Student: What is the target, and where does this nanobody sit on it?

Target: MEAAVTSRLPQPNSTAEPPRPAVRPSEPQFRTGQKVRHAKFGDGVVIESKLTGADEEVAVAFADYGIKKLAASMAKLEVLS

Starting nanobody: QVQLQESGGGTVQPGGSLKLSCSAAPEIYRSSFFMGWFRQAPGQEREFVAGIFLRSGDTYYADSVKGRFTISRDNAMNAVYLQMNSVKAEDTAVYYCAAPVLRPRRRGREVLLYWGQGTQVTVSS

Tutor: It is a DUF3553 domain-containing protein from Chloroflexota, possibly just one domain. The site spans strands bearing K35, D43 to I47, A61, F62, G66 and I67, and loops bearing R31, T32, A63 and D64. Numbering is sequential along each chain, not an antibody scheme. All structures and outcomes here are computed, not measured. Each variant mutates the nanobody and is compared with the reference, the best design so far.

Student: What does F33->D/Y114->K do? F33 in CDR1 touches target F62 and A63, and Y114 in CDR3 touches target P10 and P12.

Tutor: Predicted affinity decreases sharply, and no reliable pose emerges. Trading two rings for charges may spoil nonpolar contacts, but neither mutation is isolated.

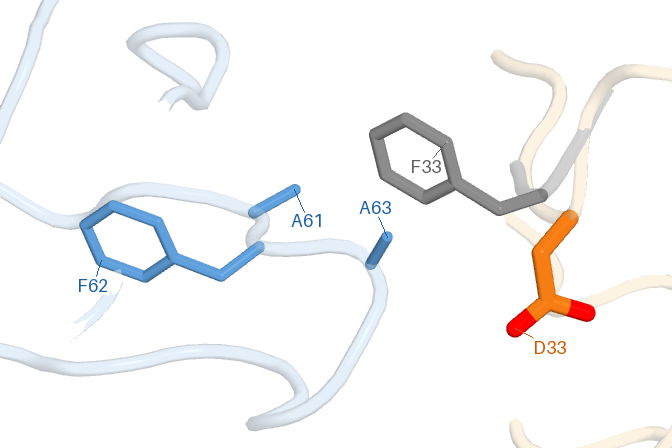
F33->D overlaid on the reference pose near target A61, F62 and A63, with the old side chain gray, the new orange and target residues blue. Dashes in these pictures mark polar contacts in a single prediction; the text goes by what most predictions agree on, which may be fewer bonds.

Student: And F33->M/R106->N? R106 in CDR3 has no lasting contact.

Tutor: Again predicted affinity decreases sharply, with no trustworthy pose. Methionine keeps position 33 nonpolar, and the contacts offer no clear explanation.

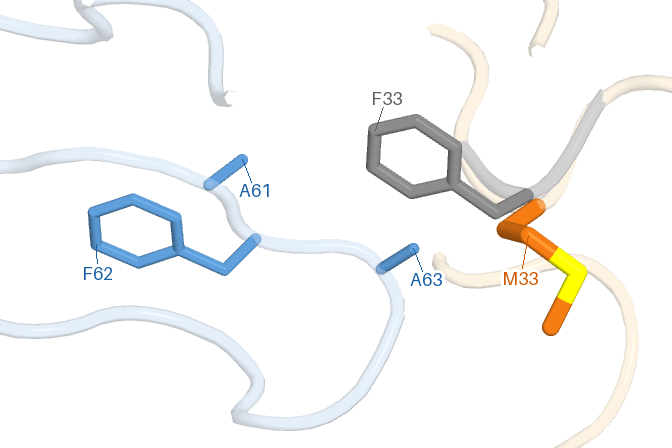
F33->M overlaid on the reference pose near target A61, F62 and A63.

Student: What about S31->N/R103->G? S31 in CDR1 touches target L9, and R103 in CDR3 touches target T6.

Tutor: Predicted affinity increases, making this the reference. Neither new residue keeps a contact, so the interface doesn't explain the gain. Glycine might let CDR3 settle differently.

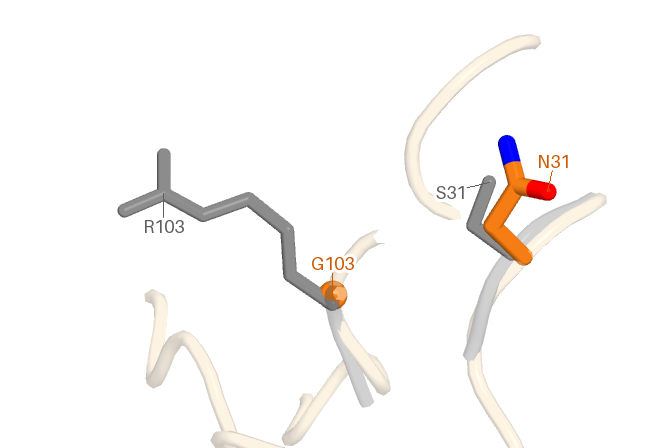
S31->N/R103->G, with no target residue close enough to draw.

Student: And V111->Y? This CDR3 valine touches target K35 and D43, and its backbone hydrogen-bonds to both.

Tutor: Predicted affinity decreases. Tyrosine still touches both but loses the bond to D43. The pose shifts, breaking the salt bridge from framework E45 to target R31, so the ring is probably too bulky here.

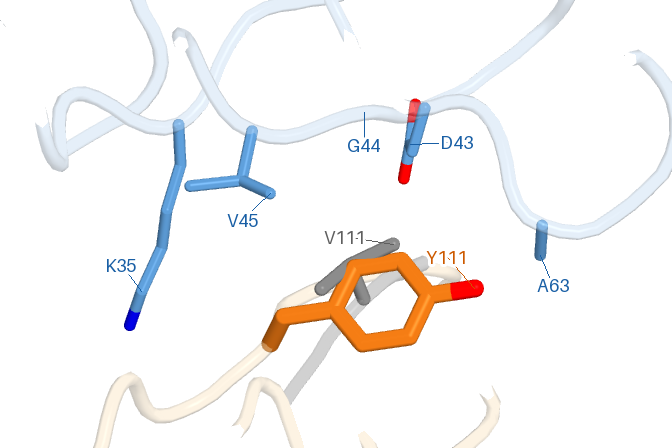
V111->Y near target K35, D43 and V45.

Student: What about Y60->F in CDR2, where tyrosine lies against target I47, I67 and K69?

Tutor: Predicted affinity holds steady, and the reference stays. Phenylalanine keeps only the I67 contact, suggesting that the hydroxyl and the other contacts add little.

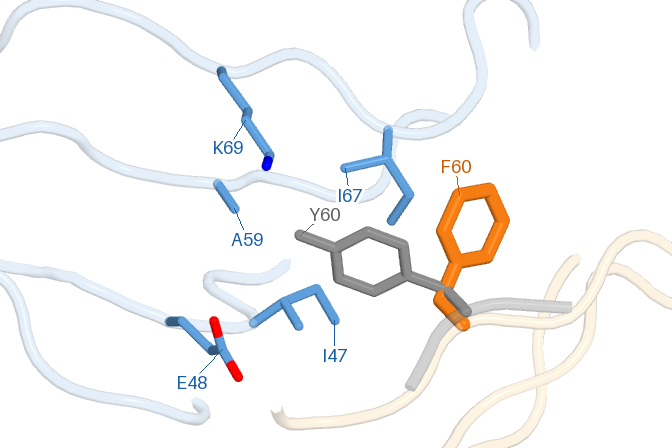
Y60->F near target I47, I67 and K69.

Student: And L102->E/R109->Y in CDR3? L102 touches target A63, and R109 forms a salt bridge with target D64.

Tutor: The pair decreases predicted affinity. E102 still meets A63 but brings negative charge near D64, while Y109 only grazes target R37 and D43. A charge may suit position 102 less than leucine does, though either mutation could be responsible.

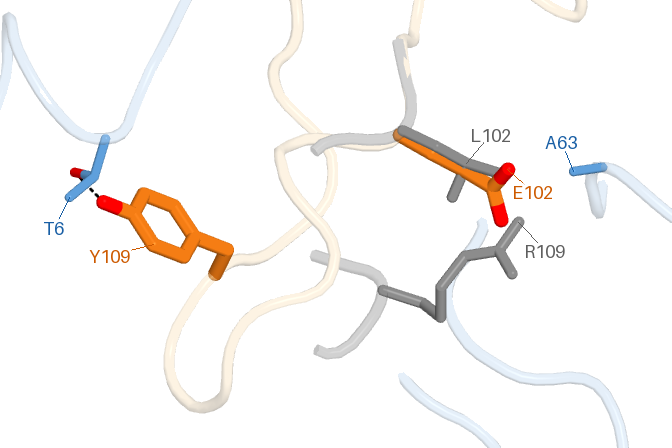
L102->E/R109->Y with target T6 and A63.

Student: What does E110->D/V111->N do? E110 in CDR3 brushes target D43, and V111 holds target K35 and D43.

Tutor: Predicted affinity decreases. D110 just grazes target S81, and N111 loses its contacts. The pose shifts, with the backbone of binder V101 now bonding to K35 and the bridge to target R31 gone. The pair seems to rearrange CDR3.

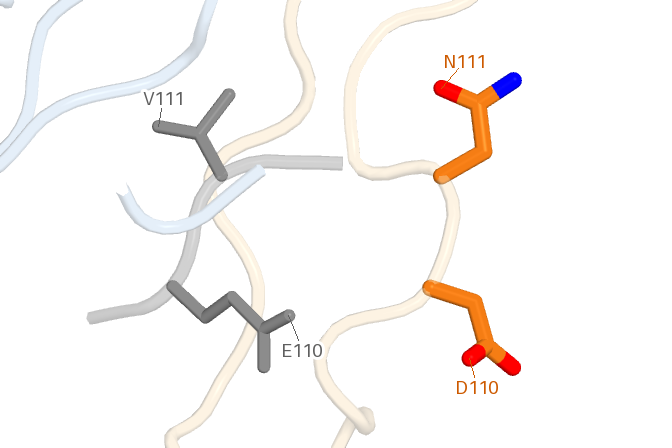
E110->D/V111->N, with no target residue close enough to draw.

Student: And F33->Y/P100->L? F33 rests against target F62 and A63, and P100 in CDR3 against target V45.

Tutor: Here predicted affinity increases, and both mutations enter the reference. Y33 keeps its contacts and adds a hydrogen bond to the backbone of target A61, while L100 stays on V45. The bond might help, as might leucine's longer nonpolar reach, but their shares are unknown.

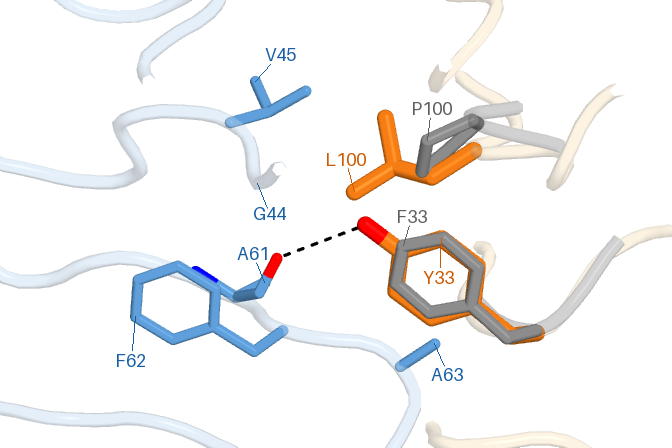
F33->Y/P100->L near target V45, A61, F62 and A63.

Student: What about F53->Y/L100->Y? F53 in CDR2 covers target A61, G66 and I67, and L100 touches target V45.

Tutor: There is a large decrease in predicted affinity. Y53 leaves A61 and hydrogen-bonds to the backbone of target F62, G66 and I67, while Y100 spreads over target V45, I47 and A61. The added contacts don't explain the loss, though burying hydroxyls can cost more than their bonds repay.

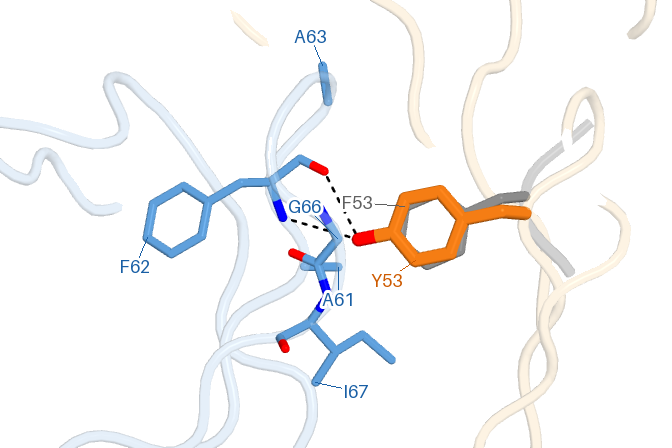
F53->Y near target A61, F62, G66 and I67.

Student: And Y60->V/L102->R? Y60 touches target I67, and L102 touches target A63.

Tutor: Predicted affinity decreases steeply. V60 still reaches I67, and R102 trades A63 for a salt bridge with target D64. Valine may cover too little surface, or position 102 may dislike either charge.

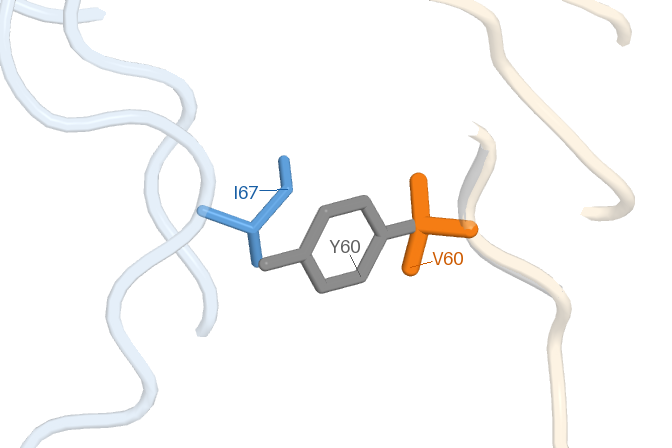
Y60->V beside target I67.

Student: What does F34->R do? This CDR1 ring lies against target I47.

Tutor: It greatly decreases predicted affinity, leaving no dependable pose. A charged, flexible arginine is probably a poor substitute for a ring on this hydrophobic patch.

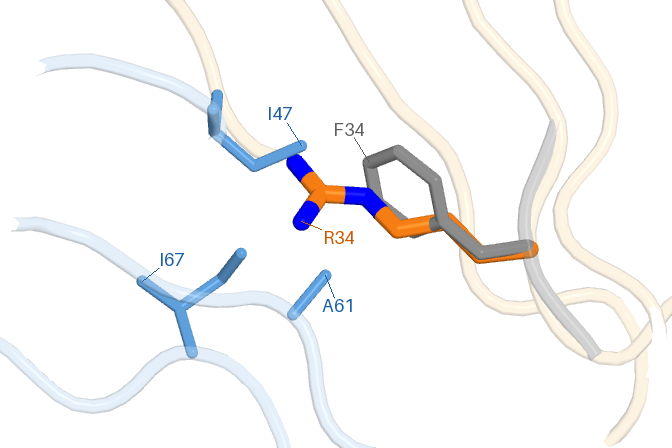
F34->R overlaid on the reference pose near target I47, A61 and I67.

Student: And F34->L/L113->G? Alongside F34's contact with target I47, L113 in CDR3 touches target G33.

Tutor: Predicted affinity decreases sharply. L34 only skims target I47 and A61, and G113 hardly reaches target K35. Both mutations remove nonpolar bulk, which likely leaves the interface underfilled.

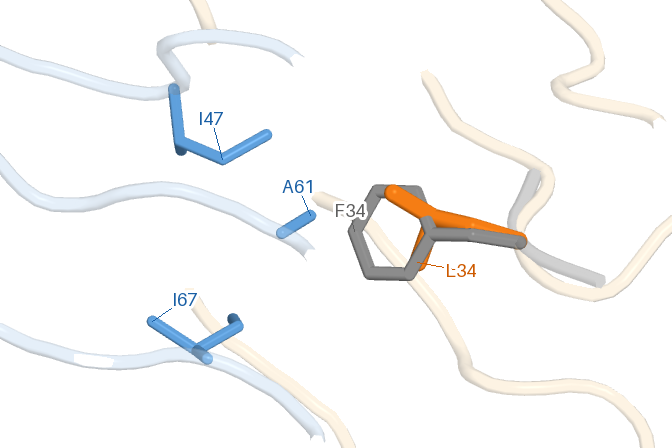
F34->L near target I47, A61 and I67.

Student: What about V111->N alone? Valine now touches target D43 and V45, with a backbone bond to target K35.

Tutor: Predicted affinity is about unchanged, so valine stays. N111 keeps V45 and the backbone bond, which needs no particular side chain, while binder Y33 loses its bond to target A61. The earlier decrease may therefore have come from E110->D or from that different reference.

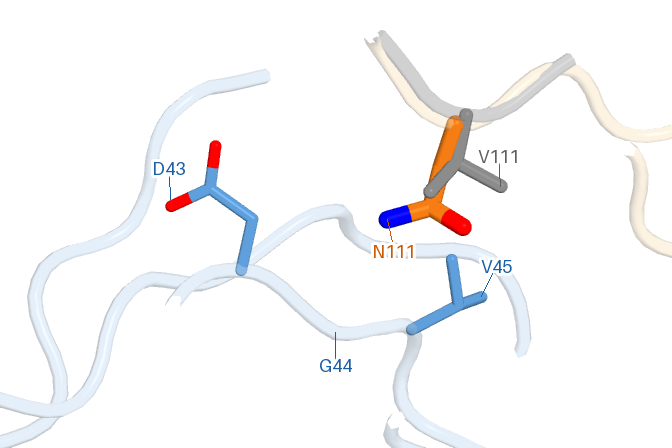
V111->N near target D43, G44 and V45.

Student: And Y33->A? Tyrosine touches target F62 and A63 and bonds to the backbone of target A61.

Tutor: Predicted affinity increases, and this becomes the reference. A33 touches only A63, but the pose shifts, bringing binder F34 onto target V45 and A61, and framework F38 onto V45. A small side chain apparently lets other rings seat better, and the tyrosine's bond proves dispensable.

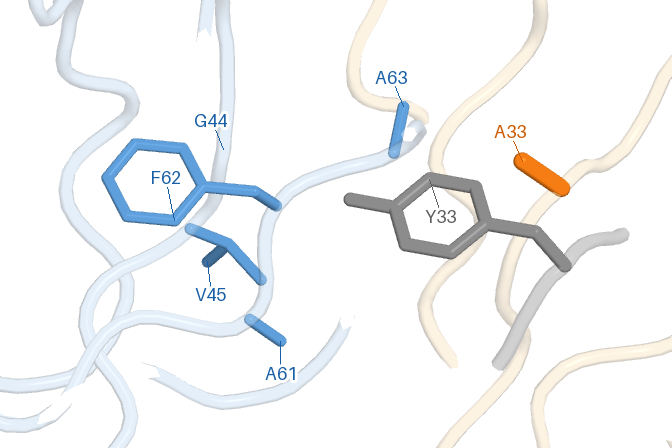
Y33->A near target V45, A61, F62 and A63.

Student: What does R109->K do, given arginine's salt bridge with target D64?

Tutor: Predicted affinity stays about level, and arginine is kept. Lysine loses the bridge and merely brushes target D43, so that bridge seems to contribute little.

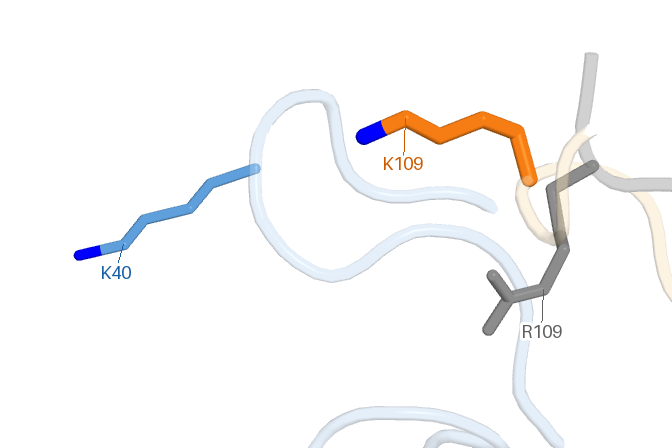
R109->K with target K40.

Student: And R109->K/L113->Y? Besides that bridge, L113 now touches target K35 and V45.

Tutor: This decreases predicted affinity. K109 grazes target D43 and D64. Y113 keeps leucine's contacts and bonds to the backbone of target G44, but binder F34 loses V45. Since R109->K alone is neutral, tyrosine is the likely cause, perhaps through crowding.

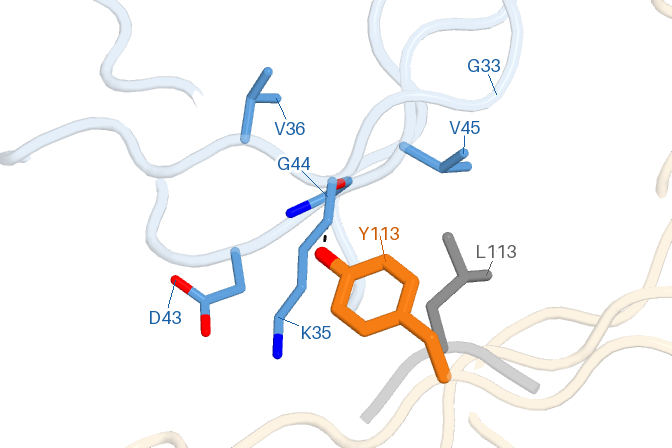
L113->Y near target K35, G44 and V45.

Student: What about F53->L/L113->V? F53 covers target A61, G66 and I67, and L113 spans target K35 and V45.

Tutor: The decrease in predicted affinity is large. L53 retains only G66 and V113 only K35, while the pose shifts and binder F34 leaves V45. Both replacements are hydrophobic but probably too small, and their effects can't be separated.

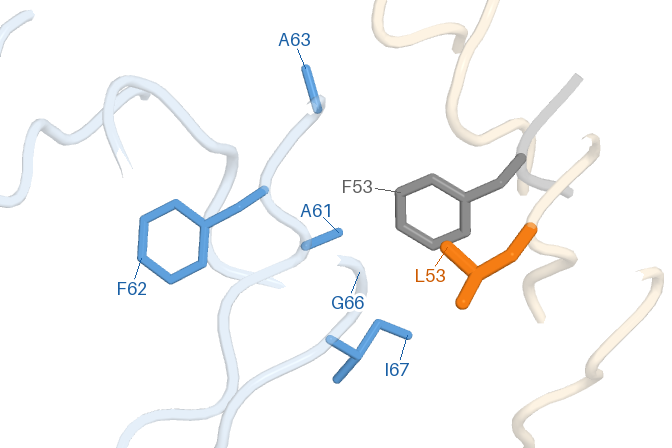
F53->L near target A61, G66 and I67.

Student: And G103->R/V111->I? G103 has no lasting contact, while V111 touches target D43 and A63 and bonds to target K35 through its backbone.

Tutor: Predicted affinity is much the same, and the reference stands. Isoleucine reproduces valine's contacts, and R103 finds no partner. That casts doubt on glycine as the source of the earlier gain.

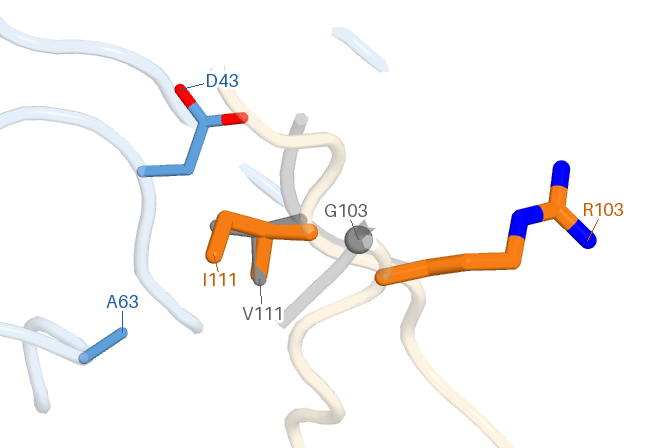
G103->R/V111->I with target D43 and A63.

Student: What about L100->Y/R109->K? L100 lies against target G44, V45 and A63, and R109 pairs with target D64.

Tutor: Predicted affinity decreases sharply. Y100 leaves A63 and bonds to the backbone of target D43 and G44, K109 loses its bridge, and binder F38 loses V45. With R109->K neutral alone, tyrosine probably fits badly here, consistent with the other L100->Y variant.

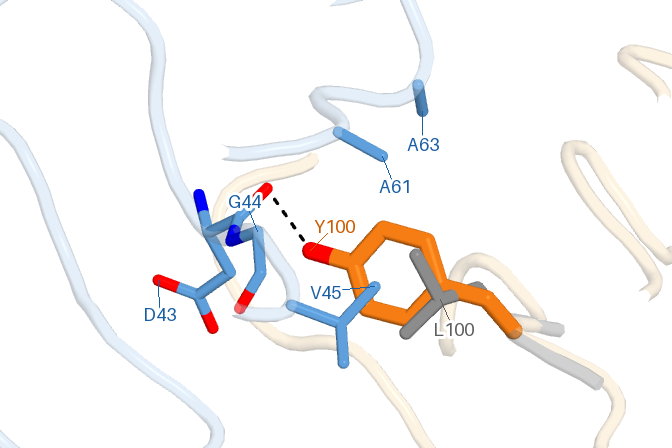
L100->Y near target D43, G44, V45 and A63.

Student: Which design is best overall?

Tutor: The one carrying S31->N/F33->A/P100->L/R103->G. Its modelled interface is confident, and predicted affinity increases greatly over the start.

Final nanobody: QVQLQESGGGTVQPGGSLKLSCSAAPEIYRNSAFMGWFRQAPGQEREFVAGIFLRSGDTYYADSVKGRFTISRDNAMNAVYLQMNSVKAEDTAVYYCAALVLGPRRRGREVLLYWGQGTQVTVSS

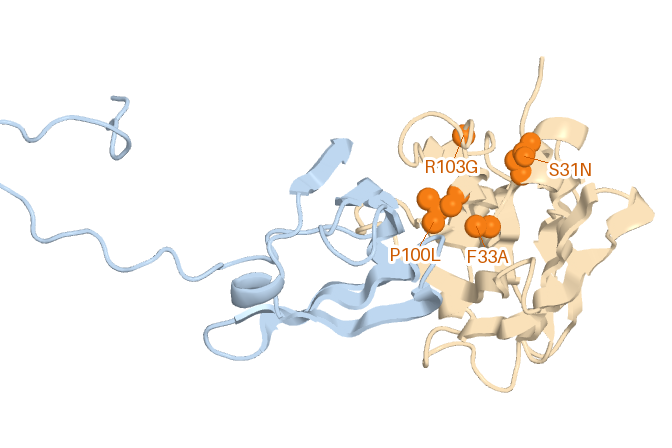
The final complex, with the target pale blue, the binder pale orange and side chains that differ from the start as orange spheres.

Student: So what does this target want from a binder?

Tutor: The predictions favor closely fitted nonpolar side chains over target V45, I47, A61, A63 and I67. On the binder, that means phenylalanine at 34 and 53, leucine at 100 and 113, alanine at 33, and either tyrosine or phenylalanine at 60, supported by framework F38 and F48. Position 111 offers a backbone bond to target K35 and accepts valine, isoleucine or, in one setting, asparagine. Binder E45 pairs with target R31, while R109's bridge to target D64 looks optional.

They disfavor arginine at 34 and tyrosine at 100, 111 or 113. With less certainty, since those mutations come in pairs, they also disfavor smaller residues at 34, 53, 60 or 113, tyrosine at 53, aspartate or methionine at 33, and charge at 102. On this surface, shape appears to matter more than an extra hydrogen bond or salt bridge.